# Side-chain swaps in a minibinder against the villin-like protein headpiece

The target is the headpiece (HP) domain of human villin-like protein, and the binder is a helical miniprotein of 94 residues.

Target sequence: ATINGGLRREQLMHQAVEDLPEGVDPARREFYLSDSDFQDIFGKSKEEFYSMATWRQRQEKKQLGFF

Starting binder: SPASKEEIVEFLKEKLEFLKNYRAEGDVEEVFELVFNTAKEIEGKGEEFKEVVSEFRKFARELKEEKSEHTKAYQLETLIDLLEDMIEIGKALQ

Predicted structure:
Amino acid sequence: ATINGGLRREQLMHQAVEDLPEGVDPARREFYLSDSDFQDIFGKSKEEFYSMATWRQRQEKKQLGFF
Amino acid sequence: SPASKEEIVEFLKEKLEFLKNYRAEGDVEEVFELVFNTAKEIEGKGEEFKEVVSEFRKFARELKEEKSEHTKAYQLETLIDLLEDMIEIGKALQ
């Protein structure tokens, strides 16, 4: 399904909650990006990003349109 | 004013409890005052706090200007997480 194969950034970035694809957890919408798109957008791997302090993760998501 | 490591941690835990129970619709002034009072008390307690205190004030200013309830709720969660990080910093003081 789309969750396992990654969603396109246009489906997740800068979208209102009601406009997100079905099944996407709004609190973790960036999780559904492919690894390649995640690296391109956040400038780090998912592993690196999720190892950061949670408040830093929230700040980056807000700045990049993933909240 | 907290002086010991234990007093600093307890001070921060009291503020965390306040934020977790905060339920004022549309009015975030109490949160703003809490953040700035906390920052003033904590900023002199160690260099370890410098960055988190700066961000704490910044996020509270952003929260005060927000009109969207979604964004306000998101920013409140950011403040809560940051305060939890301050507590961990406090526990790690020498």
């Amino acid at each position: 399904a789309t969750i396992n194969g990654g969603l396109r950034r246009e489906q997740l970035m800068h979208q209102a909650v009601e406009d997100l694809p079905e099944g996407v957890d709004p609190a973790r919408r960036e999780f559904y990006l492919s690894d390649s798109d995640f690296q391109d957008i956040f400038g780090k791997s998912k592993e690196e990003f999720y190892s950061m302090a949670t408040w830093r993760q929230r700040q980056e998501k807000k700045q990049l349109g993933f909240f | 004013s907290p002086a010991s490591k234990e007093e600093i941690v307890e001070f921060l835990k009291e503020k965390l409890e306040f934020l977790k129970n905060y339920r004022a619709e549309g009015d975030v002034e109490e949160v703003f005052e809490l953040v700035f009072n906390t920052a003033k008390e904590i900023e002199g307690k160690g260099e370890e706090f410098k960055e988190v205190v700066s961000e704490f004030r910044k996020f509270a200013r952003e929260l005060k200007e927000e009109k969207s309830e979604h964004t306000k709720a998101y920013q409140l969660e950011t403040l809560i997480d940051l305060l939890e990080d301050m507590i961990e910093i406090g526990k790690a003081l020498q």

The site is a helical stretch of the target that presents Thr54, Trp55, Arg56, Arg58, Gln59 and Lys62, with Phe67 in a loop beyond it. It mixes aromatic surface with positive charge, and the binder faces it with helices 3 and 4.

All structures and binding changes here are computational predictions, not experimental observations. Each candidate is built on and compared with the reference, the best design so far.

## 1. F59I + D85E

F59I + D85E improves predicted binding and becomes the reference. On binder helix 3, Phe59 lies against target Trp55 and Gln59, whereas the smaller Ile59 only grazes Gln59. On helix 4, Glu85 keeps the aspartate's packing against Trp55 but loses its hydrogen bond. Binder Glu51 and Val52 now reach Trp55, and binder Gln75 hydrogen-bonds to Gln59. The tryptophan may sit better, though neither swap can be credited alone.

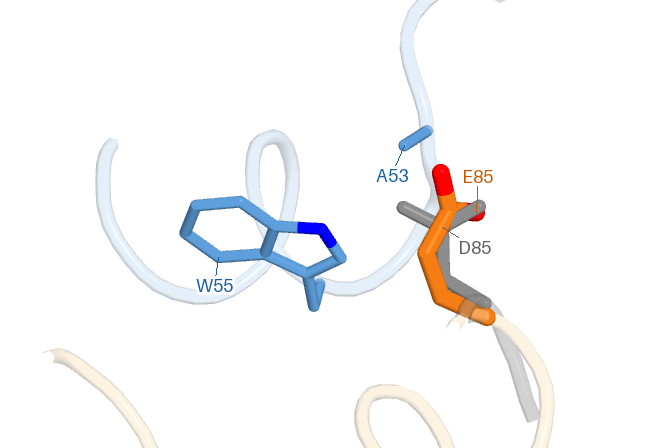
D85E is shown beside target Ala53 and Trp55, with the old side chain gray, the new one orange and target residues blue. The close-ups each come from a single predicted structure, whose polar contacts are dashed; the text counts only contacts that most of the models share.

## 2. H70S + E85H

H70S + E85H scores far below the reference. In the reference, binder His70 rests on target Phe67 and binder Glu85 on target Trp55, at opposite ends of the helix 4 contact face. The candidate cannot be placed reliably. Serine may be too small to cover Phe67, but either swap could be responsible.

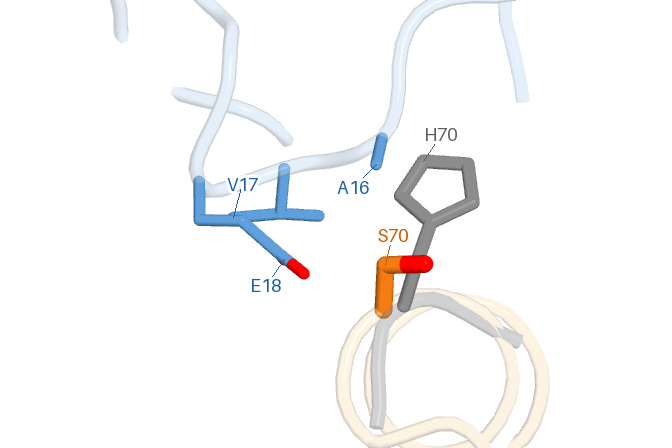
H70S is shown near target Ala16, Val17 and Glu18, with the old binder laid onto the new pose.

## 3. Y74L + T78W

With Y74L + T78W, predicted binding is greatly reduced. Binder Tyr74, on helix 4, packs against target Arg58 and Phe67 and hydrogen-bonds to the Arg58 backbone, while binder Thr78 touches target Gln59. No dependable arrangement emerges after the swaps. Leucine cannot supply that hydrogen bond, and tryptophan may crowd the middle of the interface.

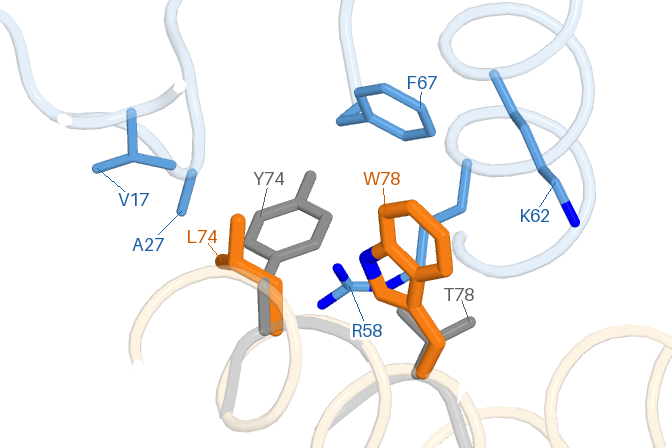
Y74L + T78W is shown with target Arg58, Lys62 and Phe67, the old binder superimposed on the new pose.

## 4. Q75L + T78A

Q75L + T78A is predicted to destabilize the complex strongly. Binder Leu75 still meets target Lys62 but cannot make the glutamine's hydrogen bond to target Gln59. Binder Ala78 gives up the threonine's packing on Gln59 and only brushes target Arg58. Binder Val52, His70 and Glu77 also lose their packing, which suggests a wider shift that new contacts along helix 3 do not repay.

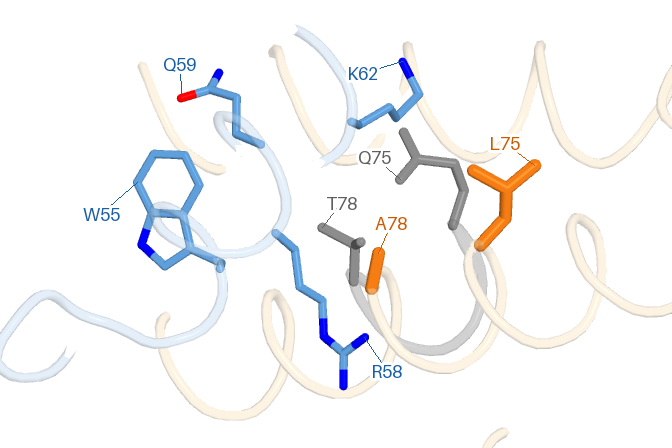
Q75L + T78A appears with target Trp55, Arg58, Gln59 and Lys62.

## 5. E51L + E85F

Predicted binding is essentially unchanged by E51L + E85F, so the reference stays. On binder helix 3, Leu51 loses the glutamate's salt bridge to target Arg56 and its contact with target Trp55. Binder Phe85 covers target Ala53 as well as Trp55. A gain from the ring may offset the lost charge pair, although the swaps are not separated here.

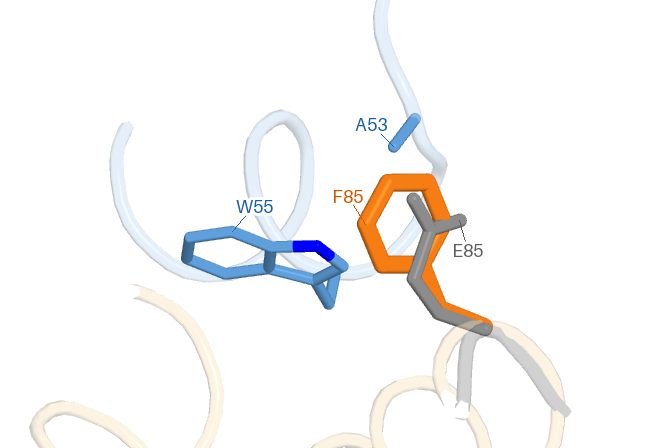
E85F is drawn with target Ala53 and Trp55.

## 6. T71M + Y74Q

By the score, T71M + Y74Q is far inferior. Binder Thr71 and Tyr74 both lie against target Phe67 in the reference, and the positions of their replacements are uncertain. This candidate shares the loss of Tyr74 with candidate 3, hinting that the ring and its bond to the target Arg58 backbone are hard to replace.

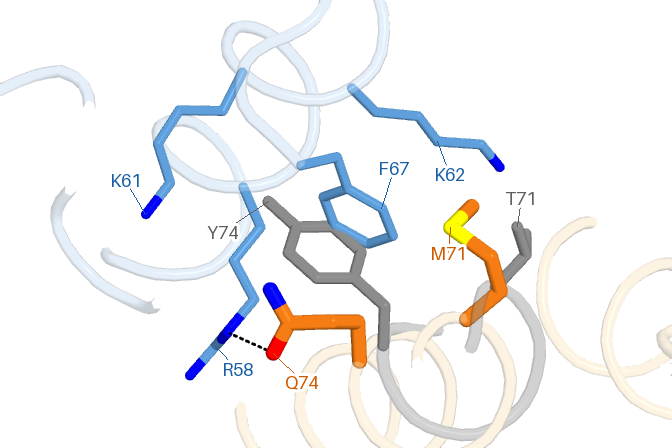
T71M + Y74Q is shown with target Arg58, Lys61, Lys62 and Phe67.

## 7. H70Y

H70Y scores about level with the reference and is not kept. Binder Tyr70 preserves the histidine's contact with target Phe67, reaches target Val17 and hydrogen-bonds to target Arg29. The footprint is broader, so the contacts do not explain the flat result.

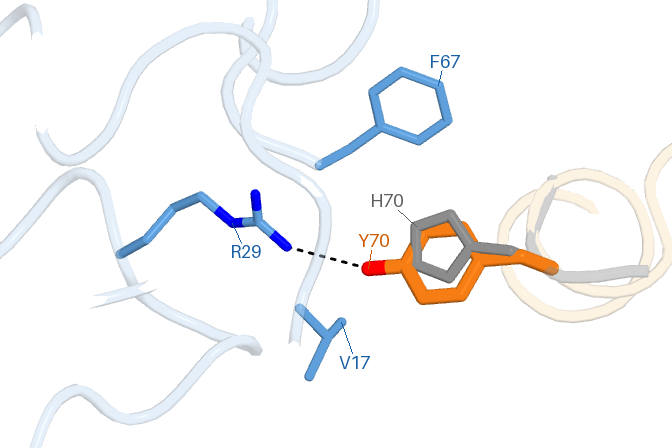
H70Y appears with target Val17, Arg29 and Phe67.

## 8. Y74M + D81T

Y74M + D81T sharply reduces predicted binding. In the reference, binder Asp81 on helix 4 hydrogen-bonds to target Thr54, touches Trp55 and forms a salt bridge with Arg58. Threonine is uncharged and has less reach, while methionine lacks the ring and hydroxyl of binder Tyr74. With no trustworthy placement, a weakened hold around Arg58 is only an inference.

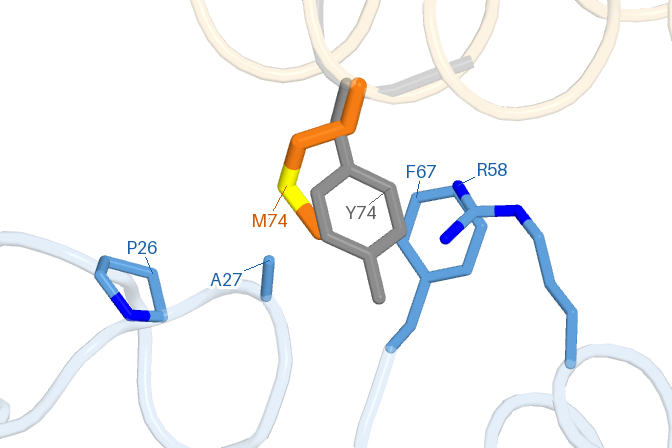
Y74M is shown with target Pro26, Ala27, Arg58 and Phe67, the old binder overlaid on the new pose.

## 9. H70Y + E77Q

H70Y + E77Q scores slightly above the reference and replaces it. Binder Tyr70 again contacts target Val17, Arg29 and Phe67. On helix 4, Gln77 packs against target Arg58 as the glutamate does. Arg58 trades its salt bridge with binder Asp81 for hydrogen bonds to binder Thr78 and the Tyr74 backbone. Since H70Y alone is neutral, E77Q appears to supply the small gain, at least alongside Tyr70. The same trade occurs in candidate 5 without a net benefit, so it may not be the whole explanation.

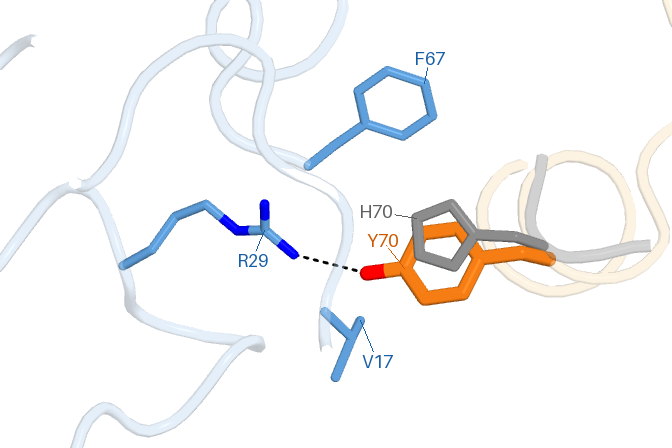
H70Y is drawn beside target Val17, Arg29 and Phe67.

## 10. Q75L

Q75L leaves predicted binding about the same and is not carried forward. Binder Leu75 keeps the contact with target Lys62 and drops the hydrogen bond to target Gln59, which therefore seems dispensable on its own. This points to T78A, or the combination, as the problem in candidate 4, although the reference has since changed.

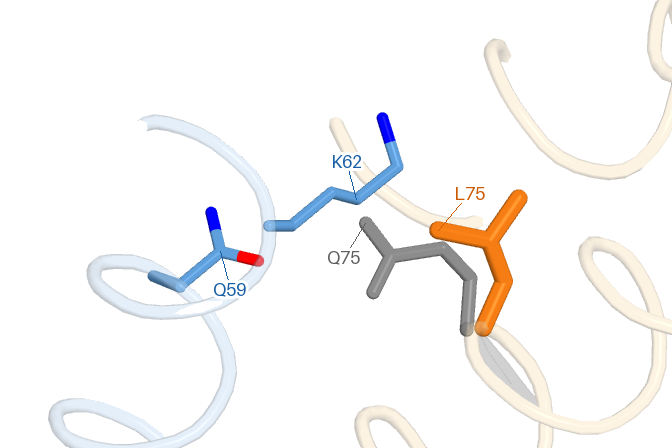
Q75L is shown with target Gln59 and Lys62.

## 11. D81Y

D81Y is predicted to destabilize the complex severely. Binder Asp81 hydrogen-bonds to target Thr54 and lies against target Trp55, and with tyrosine there the binder has no reliable docked position. Because this reference already lacks the salt bridge from Asp81, the likelier causes are the lost hydrogen bond or a ring too large for the space.

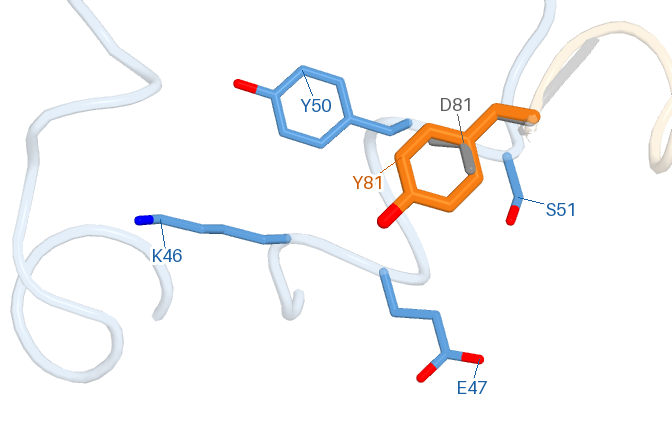
D81Y appears near target Lys46, Glu47, Tyr50 and Ser51, with the old binder laid onto the new pose.

## 12. E51F + T71M

E51F + T71M scores below the reference. Binder Phe51 packs against target Trp55 and Arg56 but cannot form the salt bridge. Binder Met71 touches target Lys62 in addition to Phe67, and binder Glu62 and Glu66 gain salt bridges to that lysine. Meanwhile, binder Tyr70 loses target Val17 and Arg29. The losses at both ends of the interface may outweigh the new charge pairs.

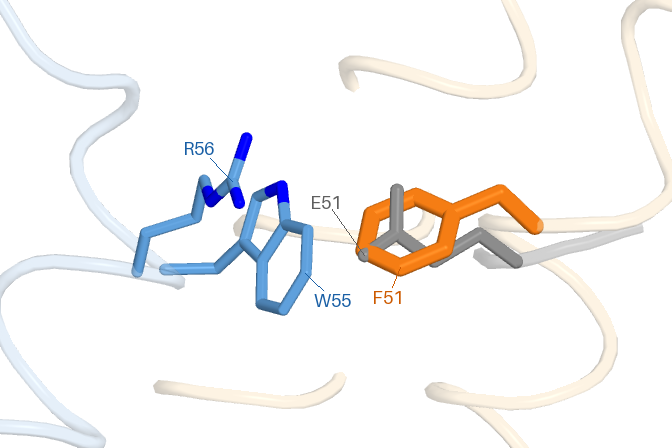
E51F is drawn with target Trp55 and Arg56.

## 13. Q75L + L82A

Predicted binding is greatly reduced with Q75L + L82A. Binder Leu82, on helix 4, rests against target Trp55 in the reference, and alanine removes most of that hydrophobic side chain. The resulting complex is too uncertain to read. As Q75L is tolerated alone, the damage presumably comes from L82A or from weakening both positions together.

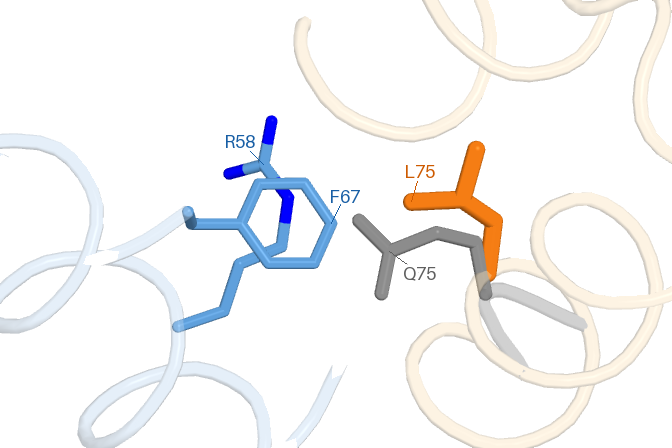
Q75L is shown with target Arg58 and Phe67, the old binder superimposed on the new pose.

## 14. I59V + Q75L

I59V + Q75L roughly ties with the reference, which stays. Binder Val59 only skims target Gln59, where isoleucine packs against it, and binder Leu75 again touches target Lys62 without bonding to Gln59. A new salt bridge from binder Glu62 to Lys62 may compensate, or these Gln59 contacts may simply contribute little.

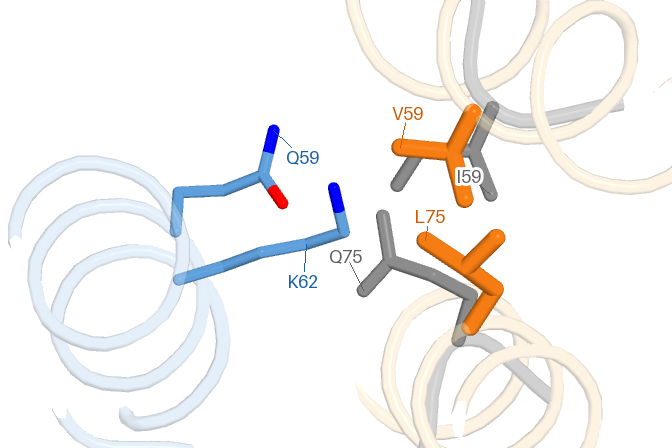
I59V + Q75L appears with target Gln59 and Lys62.

## 15. V52Y + E85M

With V52Y + E85M, predicted binding is about unchanged, and neither swap is kept. On binder helix 3, Tyr52 packs against target Trp55 as valine does, while binder Met85 has less contact with that ring than glutamate. These positions around the tryptophan seem to accept some variety, though opposing effects could be cancelling.

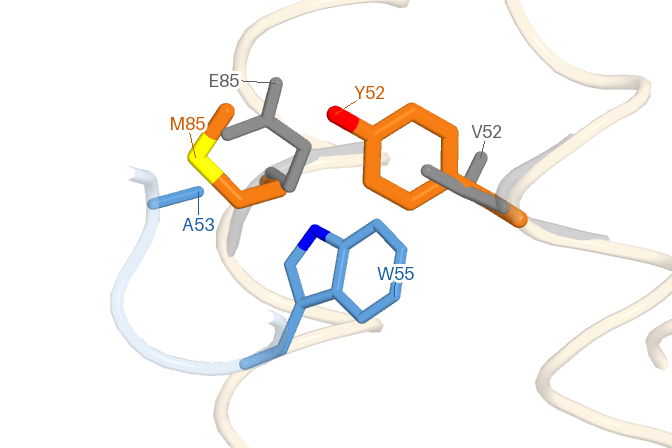
V52Y + E85M is shown beside target Ala53 and Trp55.

## 16. I59V + L82A

I59V + L82A scores on a par with the reference and is set aside. Binder Val59 again makes only faint contact with target Gln59, and binder Ala82 still reaches target Trp55. L82A is thus tolerated here, with binder Gln75 present. The large drop in candidate 13 looks like a joint effect of two swaps that are each bearable in another setting.

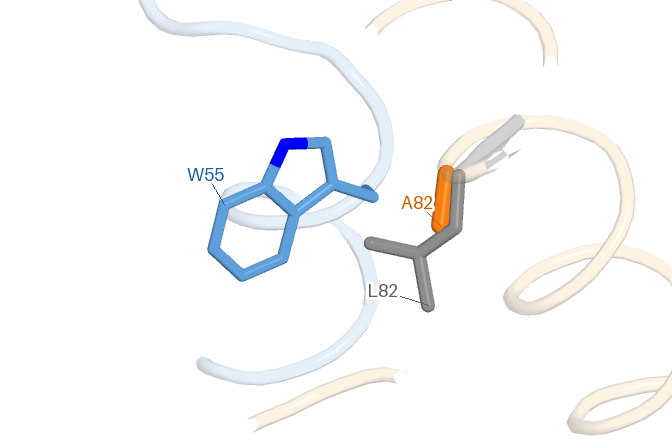
L82A is drawn with target Trp55.

## 17. E51W + Y70F

E51W + Y70F is far inferior by the score. The swaps remove the charge that pairs binder Glu51 with target Arg56 and the hydroxyl through which binder Tyr70 can bond to target Arg29. No credible binding geometry results. Losing polar anchors at both ends is a plausible cause, as is the bulk of tryptophan.

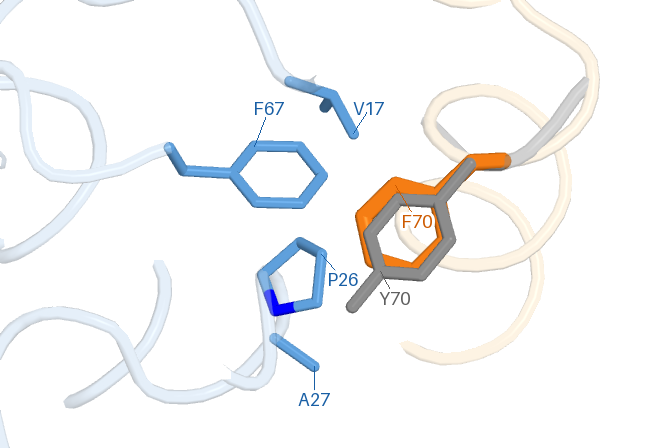
Y70F appears with target Val17, Pro26, Ala27 and Phe67, the old binder overlaid on the new pose.

## 18. E85Y

E85Y is predicted to stabilize the complex slightly and becomes the reference. Binder Tyr85 keeps the glutamate's contact with target Trp55 and extends over target Ala53, although binder Thr78 loses touch with Trp55. A broad ring probably suits this nonpolar patch. Phenylalanine makes the same contacts in candidate 5, where E51L may mask a benefit.

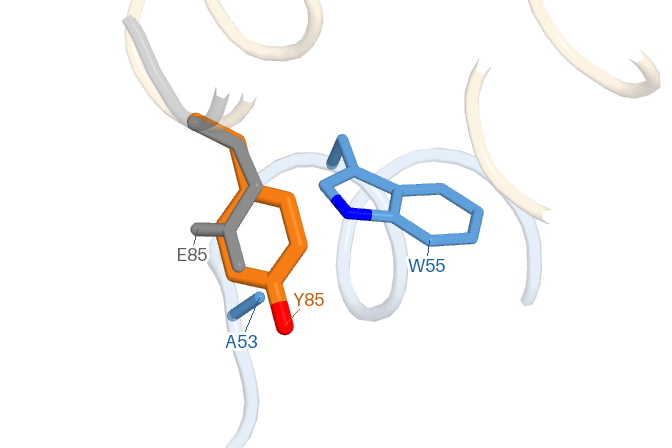
E85Y is shown with target Ala53 and Trp55.

## 19. E55Y + Q77E

E55Y + Q77E reduces predicted binding and is not kept. Binder Tyr55, on helix 3, still packs against target Trp55, and binder Glu77 against target Arg58. Arg58 regains its salt bridge with binder Asp81 but loses its bond to the binder Tyr74 backbone. Binder Glu51 also leaves Trp55, and binder Gln75 loses its bond to target Gln59. The partial reversal of candidate 9 fits a preference for glutamine at position 77, but E55Y may contribute too.

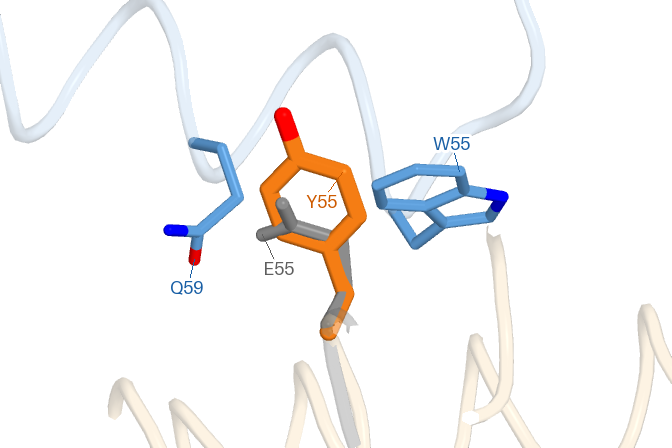
E55Y is drawn beside target Trp55 and Gln59.

## The best design and what the target favors

Candidate 18 is the best overall. It carries F59I + H70Y + E77Q + D85Y relative to the starting binder and scores far above it, with a confidently predicted interface.

Final binder: SPASKEEIVEFLKEKLEFLKNYRAEGDVEEVFELVFNTAKEIEGKGEEFKEVVSEFRKIARELKEEKSEYTKAYQLQTLIDLLEYMIEIGKALQ

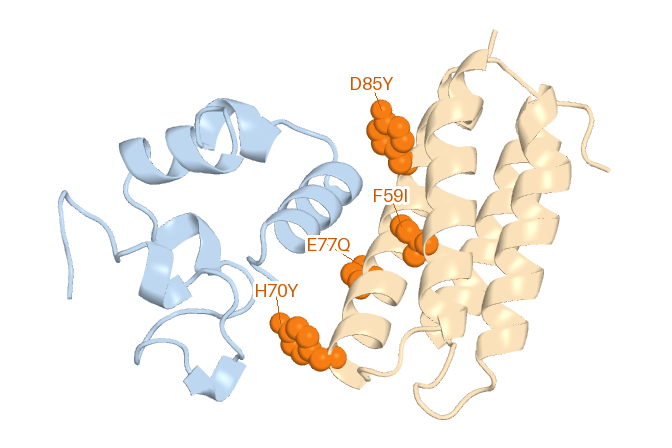
The whole final complex is shown with the target pale blue, the binder pale orange and the side chains that differ from the start as orange spheres.

The predictions favor a binder whose helix 4 spans the target from Trp55 to Phe67 and holds Arg58 between them. At the center, they favor binder Tyr74 for its ring and hydrogen bonds, a small polar Thr78 beside target Arg58, and a short Asp81 bonded to target Thr54. Of these, only position 81 is tested alone. Neutral glutamine appears slightly preferable to glutamate at binder position 77.

Toward the edges, they favor binder Tyr85 over target Ala53 and Trp55, and are consistent with keeping binder Glu51 opposite target Arg56 and binder Tyr70 near target Arg29 and Phe67. Binder position 59 accepts isoleucine or valine, and positions 52, 75 and 82 allow some latitude.

The predictions argue against replacing binder Tyr74, placing bulky rings at positions 78 or 81, and pairing the loss of Gln75 with alanine at position 78 or 82. Contacts that look expendable separately may not be expendable together.